Interviewer: The site on the chromophore lyase CpcS/CpeS is mostly beta sheet, with oily side chains among polar ones. How does a minibinder cover the first kind while satisfying the second?

The target is: MSGLFYKPMDIEQFFAQSEGKWFSQRTDYQLATQQADNGKAELTVTCLSATEPSVVQLAERAGIAADQVGGGLQTSWDTSQDWQQPQQLGSALLVVVPTGDRAGTLLRSVGTEFAQGHYAINADASLTLSVISDGCHMEERLWFASENLRLRTSTVKRGESFKRVAFYSEIRRLPPSA

The starting binder is: MSSEEELLKALKEIMKETGSNFRELLKKFGPDDPRQRELLKEAFEEVIEGLEKFEKELMKSIKK

Designer: It lays two helices across the sheet. All structures and binding outcomes here are computed, not measured.

Interviewer: Binder Leu39 touches target Asn148, Ile171 and Leu174, and binder Leu51 meets target Phe167. Does L39M+L51M help or harm?

Designer: It harms predicted binding. Met39 trades target Ile171 for Arg172, while Met51 keeps its partner. Methionine's flexibility may cost something at either position.

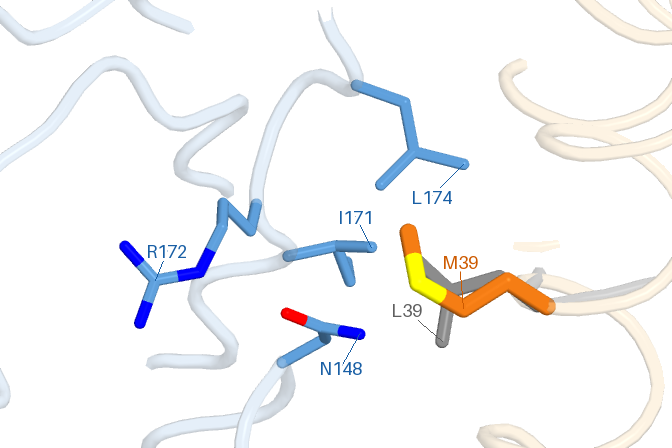
Binder L39M near target Asn148, Ile171, Arg172 and Leu174, with the old side chain gray, the new orange and target residues blue. Here and below, any dashes link polar atoms that lie close in one sampled model; the text counts only contacts that most of the models share.

Interviewer: Binder Thr18 grazes target Gln25 and Thr27. How does T18V compare with the running best, still the starting design?

Designer: It is predicted to fall far short. No reliable pose emerges, so contacts cannot explain why.

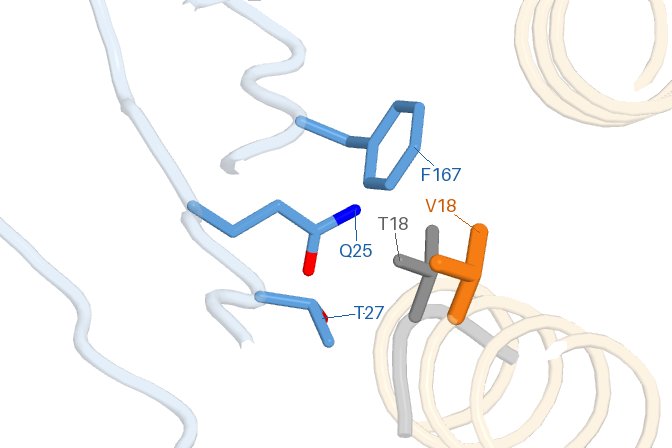
Binder T18V with target Gln25, Thr27 and Phe167.

Interviewer: Binder Ala10 rests against target Tyr29. Is A10I worth it?

Designer: Probably not; binding is predicted to fall. Ile10 adds target Val165, but binder Ile14 loses that contact and binder Glu13 leaves Tyr29. The bulk may displace its neighbours.

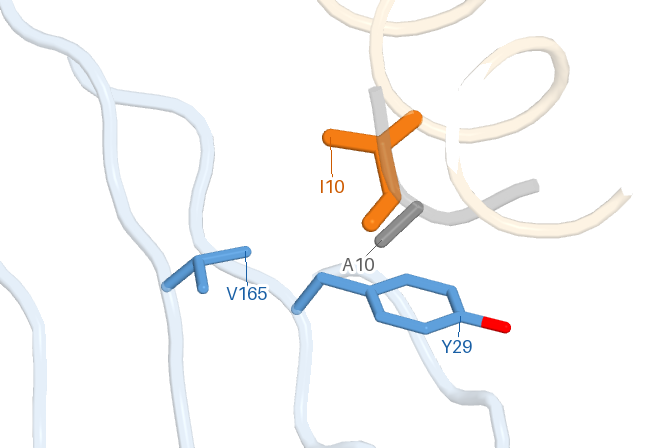
Binder A10I with target Tyr29 and Val165.

Interviewer: Binder Leu58 leans on target Phe162. Tell me plainly whether L58V helps or harms.

Designer: It helps predicted binding and joins the running best. Val58 keeps that contact, binder Thr18 reaches target Phe167, and binder Asn21 gains a hydrogen bond to target Thr27. A shorter side chain may let the helices settle better.

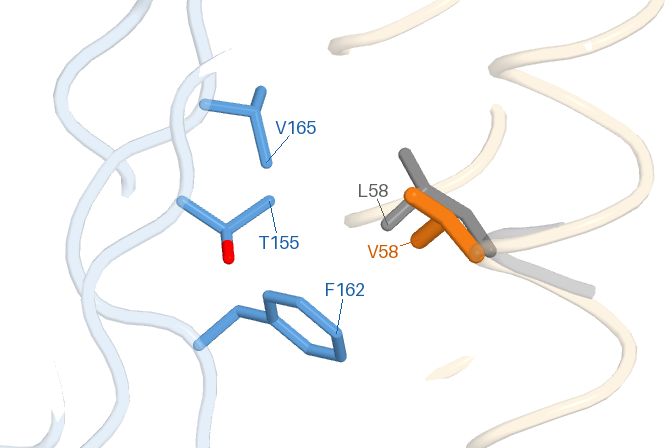
Binder L58V with target Thr155, Phe162 and Val165.

Interviewer: Binder Phe54 covers target Thr153, Thr155, Ala166 and Phe167. How does F54Y compare?

Designer: Its computed affinity falls far short. Tyr54 hydrogen-bonds to the backbone of target Ser154 but loses Ala166 and Phe167. Accommodating the hydroxyl probably draws the ring off its hydrophobic seat.

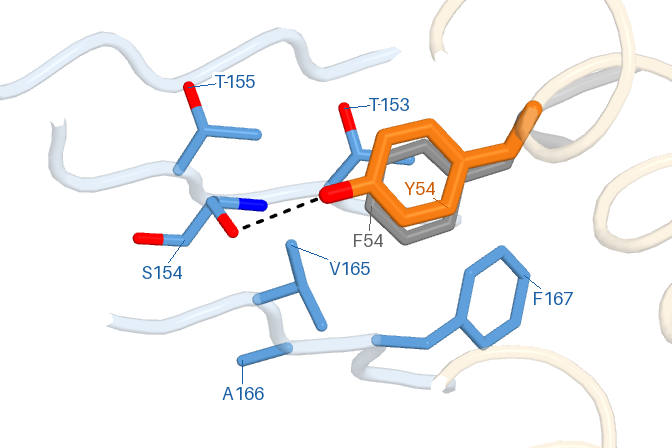
Binder F54Y with target Thr153, Ser154, Thr155, Ala166 and Phe167.

Interviewer: Binder Asn21 hydrogen-bonds to target Thr27 and Asn38, while binder Lys53 has no regular partner. Is N21Y+K53R worthwhile?

Designer: Probably not; weaker binding is expected. Tyr21 lies against target Gln25 and Lys40, and Arg53 against target Trp143. Both Asn21 bonds vanish, as does binder Glu17's bond to Asn38, which may outweigh the new packing.

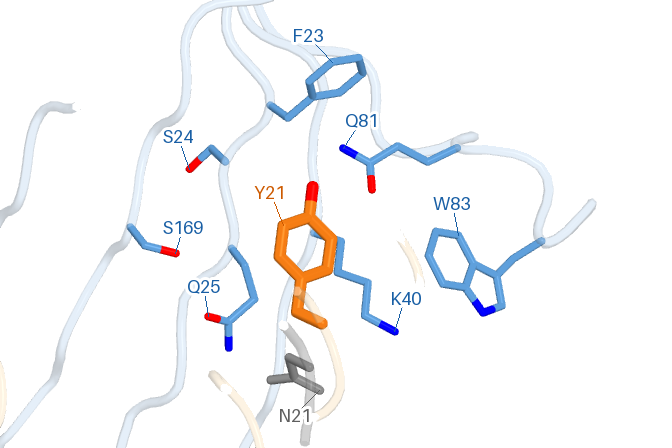
Binder N21Y with nearby target residues, including Gln25 and Lys40.

Interviewer: Binder Glu6 brushes target Gln34, and binder Glu55 makes no lasting contact. Does E6L+E55K help or harm?

Designer: Neither, really, in the prediction, so it is not kept. Leu6 meets target Leu31 and Gln34, while Lys55 stays free. That patch may be too exposed to reward leucine.

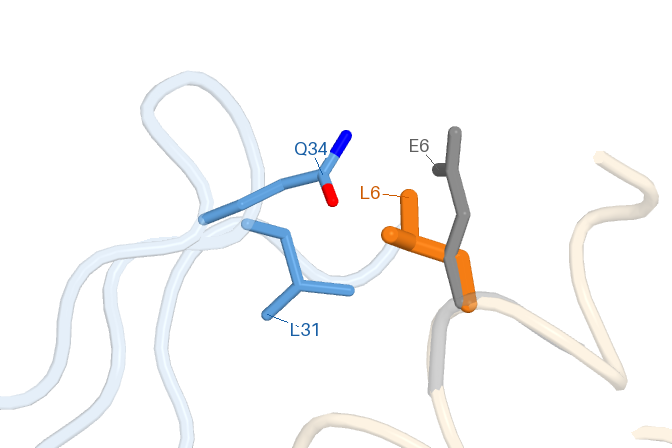
Binder E6L with target Leu31 and Gln34.

Interviewer: Binder Leu25 touches target Gln25, and binder Leu39 still sits among target Asn148, Ile171 and Leu174. How does L25I+L39A compare?

Designer: Its modelled binding falls short of the running best. Ile25 keeps its contact, but Ala39 only skims Leu174. The lost packing is the likelier cause, though this variant cannot separate the two.

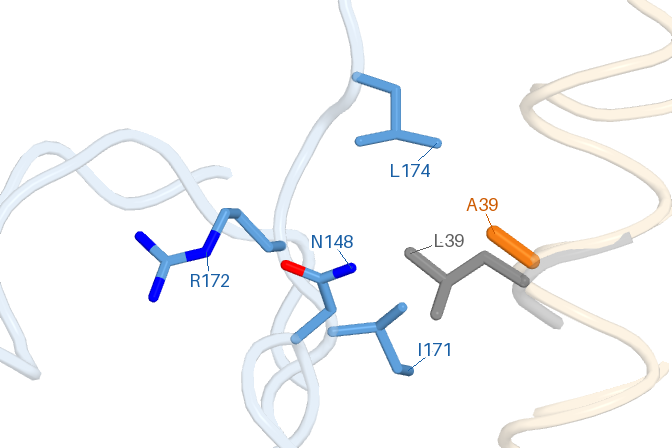
Binder L39A with target Asn148, Ile171 and Leu174.

Interviewer: Back to the binder's unpartnered Lys53. Is K53R alone worth it?

Designer: Not for binding; essentially no change is expected, and lysine stays. Arg53 merely grazes target Asp124 and Trp143. This points to N21Y as the harmful mutation in the earlier pair.

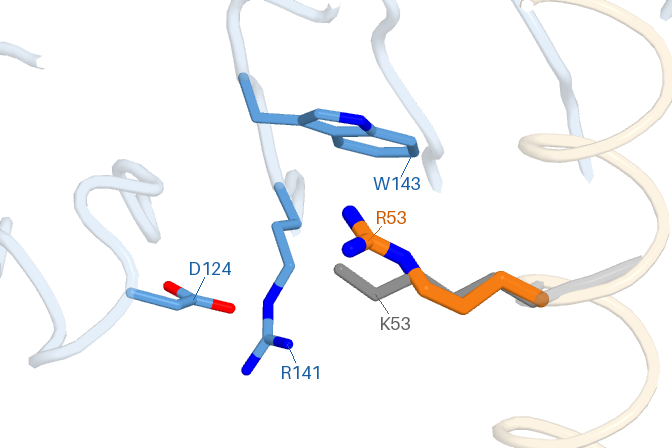
Binder K53R with target Asp124, Arg141 and Trp143.

Interviewer: Binder Thr18 now touches target Phe167, and binder Gly50 skims target Trp143, Leu151 and Phe167. Does T18Y+G50I help or harm?

Designer: It greatly harms predicted binding. There is no trustworthy pose to inspect, but either larger side chain might prop the helices off the sheet.

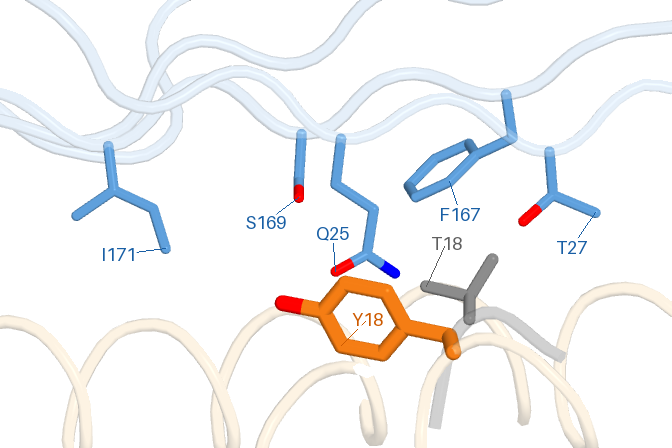
Binder T18Y with target Gln25, Thr27, Phe167, Ser169 and Ile171.

Interviewer: With binder Ala10 still against target Tyr29, how does A10V compare?

Designer: It falls far short in predicted affinity. Val10 keeps Tyr29, but binder Glu13 and Ile14 both lose it. As with isoleucine, branching near the backbone seems to crowd this spot, and it also suits a helix less.

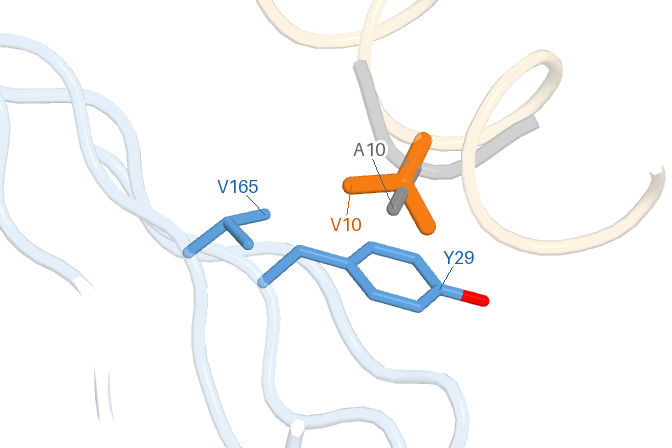
Binder A10V with target Tyr29 and Val165.

Interviewer: Binder Ile14 contacts target Thr27, Tyr29 and Val165. Is I14H worth making?

Designer: Probably not; binding is predicted to fall sharply. His14 hydrogen-bonds to Thr27 but loses the other two, and the binder shifts. One polar bond apparently cannot replace that hydrophobic fit.

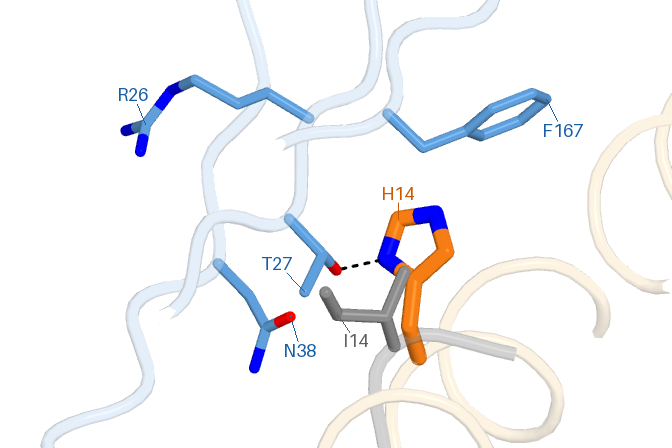
Binder I14H with target Arg26, Thr27, Asn38 and Phe167, the old binder overlaid on the new pose.

Interviewer: Binder Glu17 touches target Thr27 and hydrogen-bonds to Asn38. Binder Gln36 contacts target Phe23 and Leu174 and bonds to the backbone of Arg172 and Leu174. Does E17A+Q36M help or harm?

Designer: It harms computed binding. Ala17 retains only Thr27, Met36 hardly reaches Arg172, and binder Asn21 loses both its bonds. Stripping out hydrogen bonds probably explains it, though neither mutation is isolated.

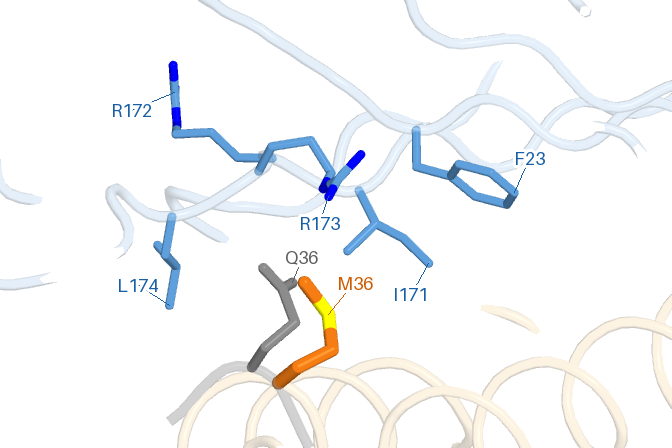
Binder Q36M with target Phe23, Arg172 and Leu174.

Interviewer: Take binder Glu17 again, by target Thr27 and Asn38, and binder Leu39, by target Asn148, Ile171 and Leu174. How does E17D+L39N compare?

Designer: It is predicted to fall far short. Asp17 preserves the Asn38 bond. Asn39 bonds to target Arg172's backbone but loses Asn148 and Ile171. I suspect the missing leucine, although aspartate could also weaken its helix.

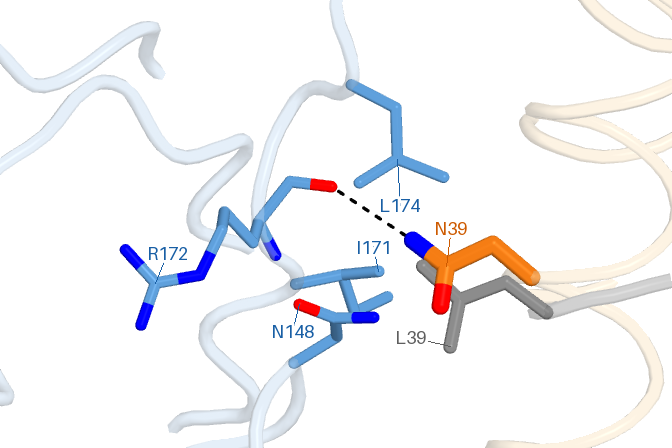
Binder L39N with target Asn148, Ile171, Arg172 and Leu174.

Interviewer: Binder Ser3 has no consistent contact, and binder Glu13 lies against target Tyr29. Is S3E+E13T worth it?

Designer: Probably, yes. A gain in binding is predicted, and both mutations are kept. Glu3 brushes target Glu160, Ser161 and Phe162. Thr13 stays on Tyr29, which gains a hydrogen bond from binder Glu6. The fit around that ring may improve, but neither mutation can take sole credit.

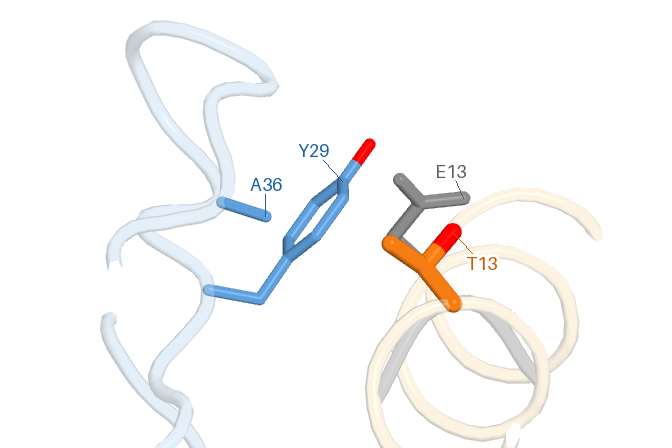
Binder E13T with target Tyr29 and Ala36.

Interviewer: Which design is best overall?

Designer: S3E+E13T+L58V, predicted to bind far better than the start, with a confidently modelled interface: MSEEEELLKALKTIMKETGSNFRELLKKFGPDDPRQRELLKEAFEEVIEGLEKFEKEVMKSIKK

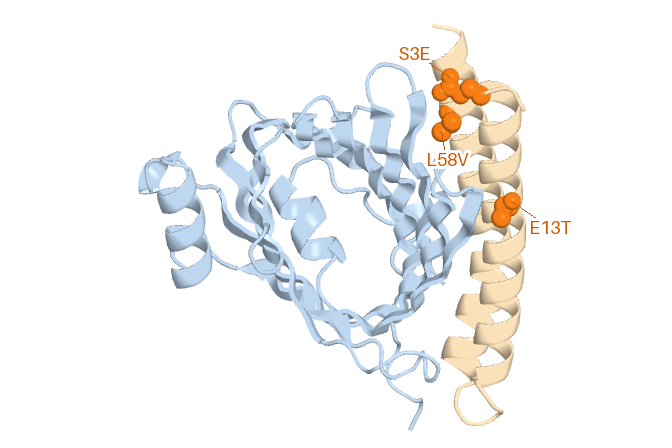
The final complex, with the target pale blue, the binder pale orange and side chains changed from the start as orange spheres.

Interviewer: So what does this target want from a binder?

Designer: The predictions favor closely fitted hydrophobic side chains. On the binder's first helix, that means small Ala10 against target Tyr29, and Ile14 spanning target Thr27, Tyr29 and Val165. On the second, it means Leu39 by target Ile171 and Leu174, Phe54 over target Ala166 and Phe167, and compact Val58 on target Phe162.

They also favor keeping the polar anchors: binder Glu17 and Asn21 at target Asn38 and Thr27, and binder Gln36 at the backbone of target Arg172 and Leu174. In the binder, Thr18 is best retained, and Glu3 and Thr13 are favored as a pair. The predictions argue against branched bulk at binder position 10, and against giving up hydrophobic packing for a single new hydrogen bond.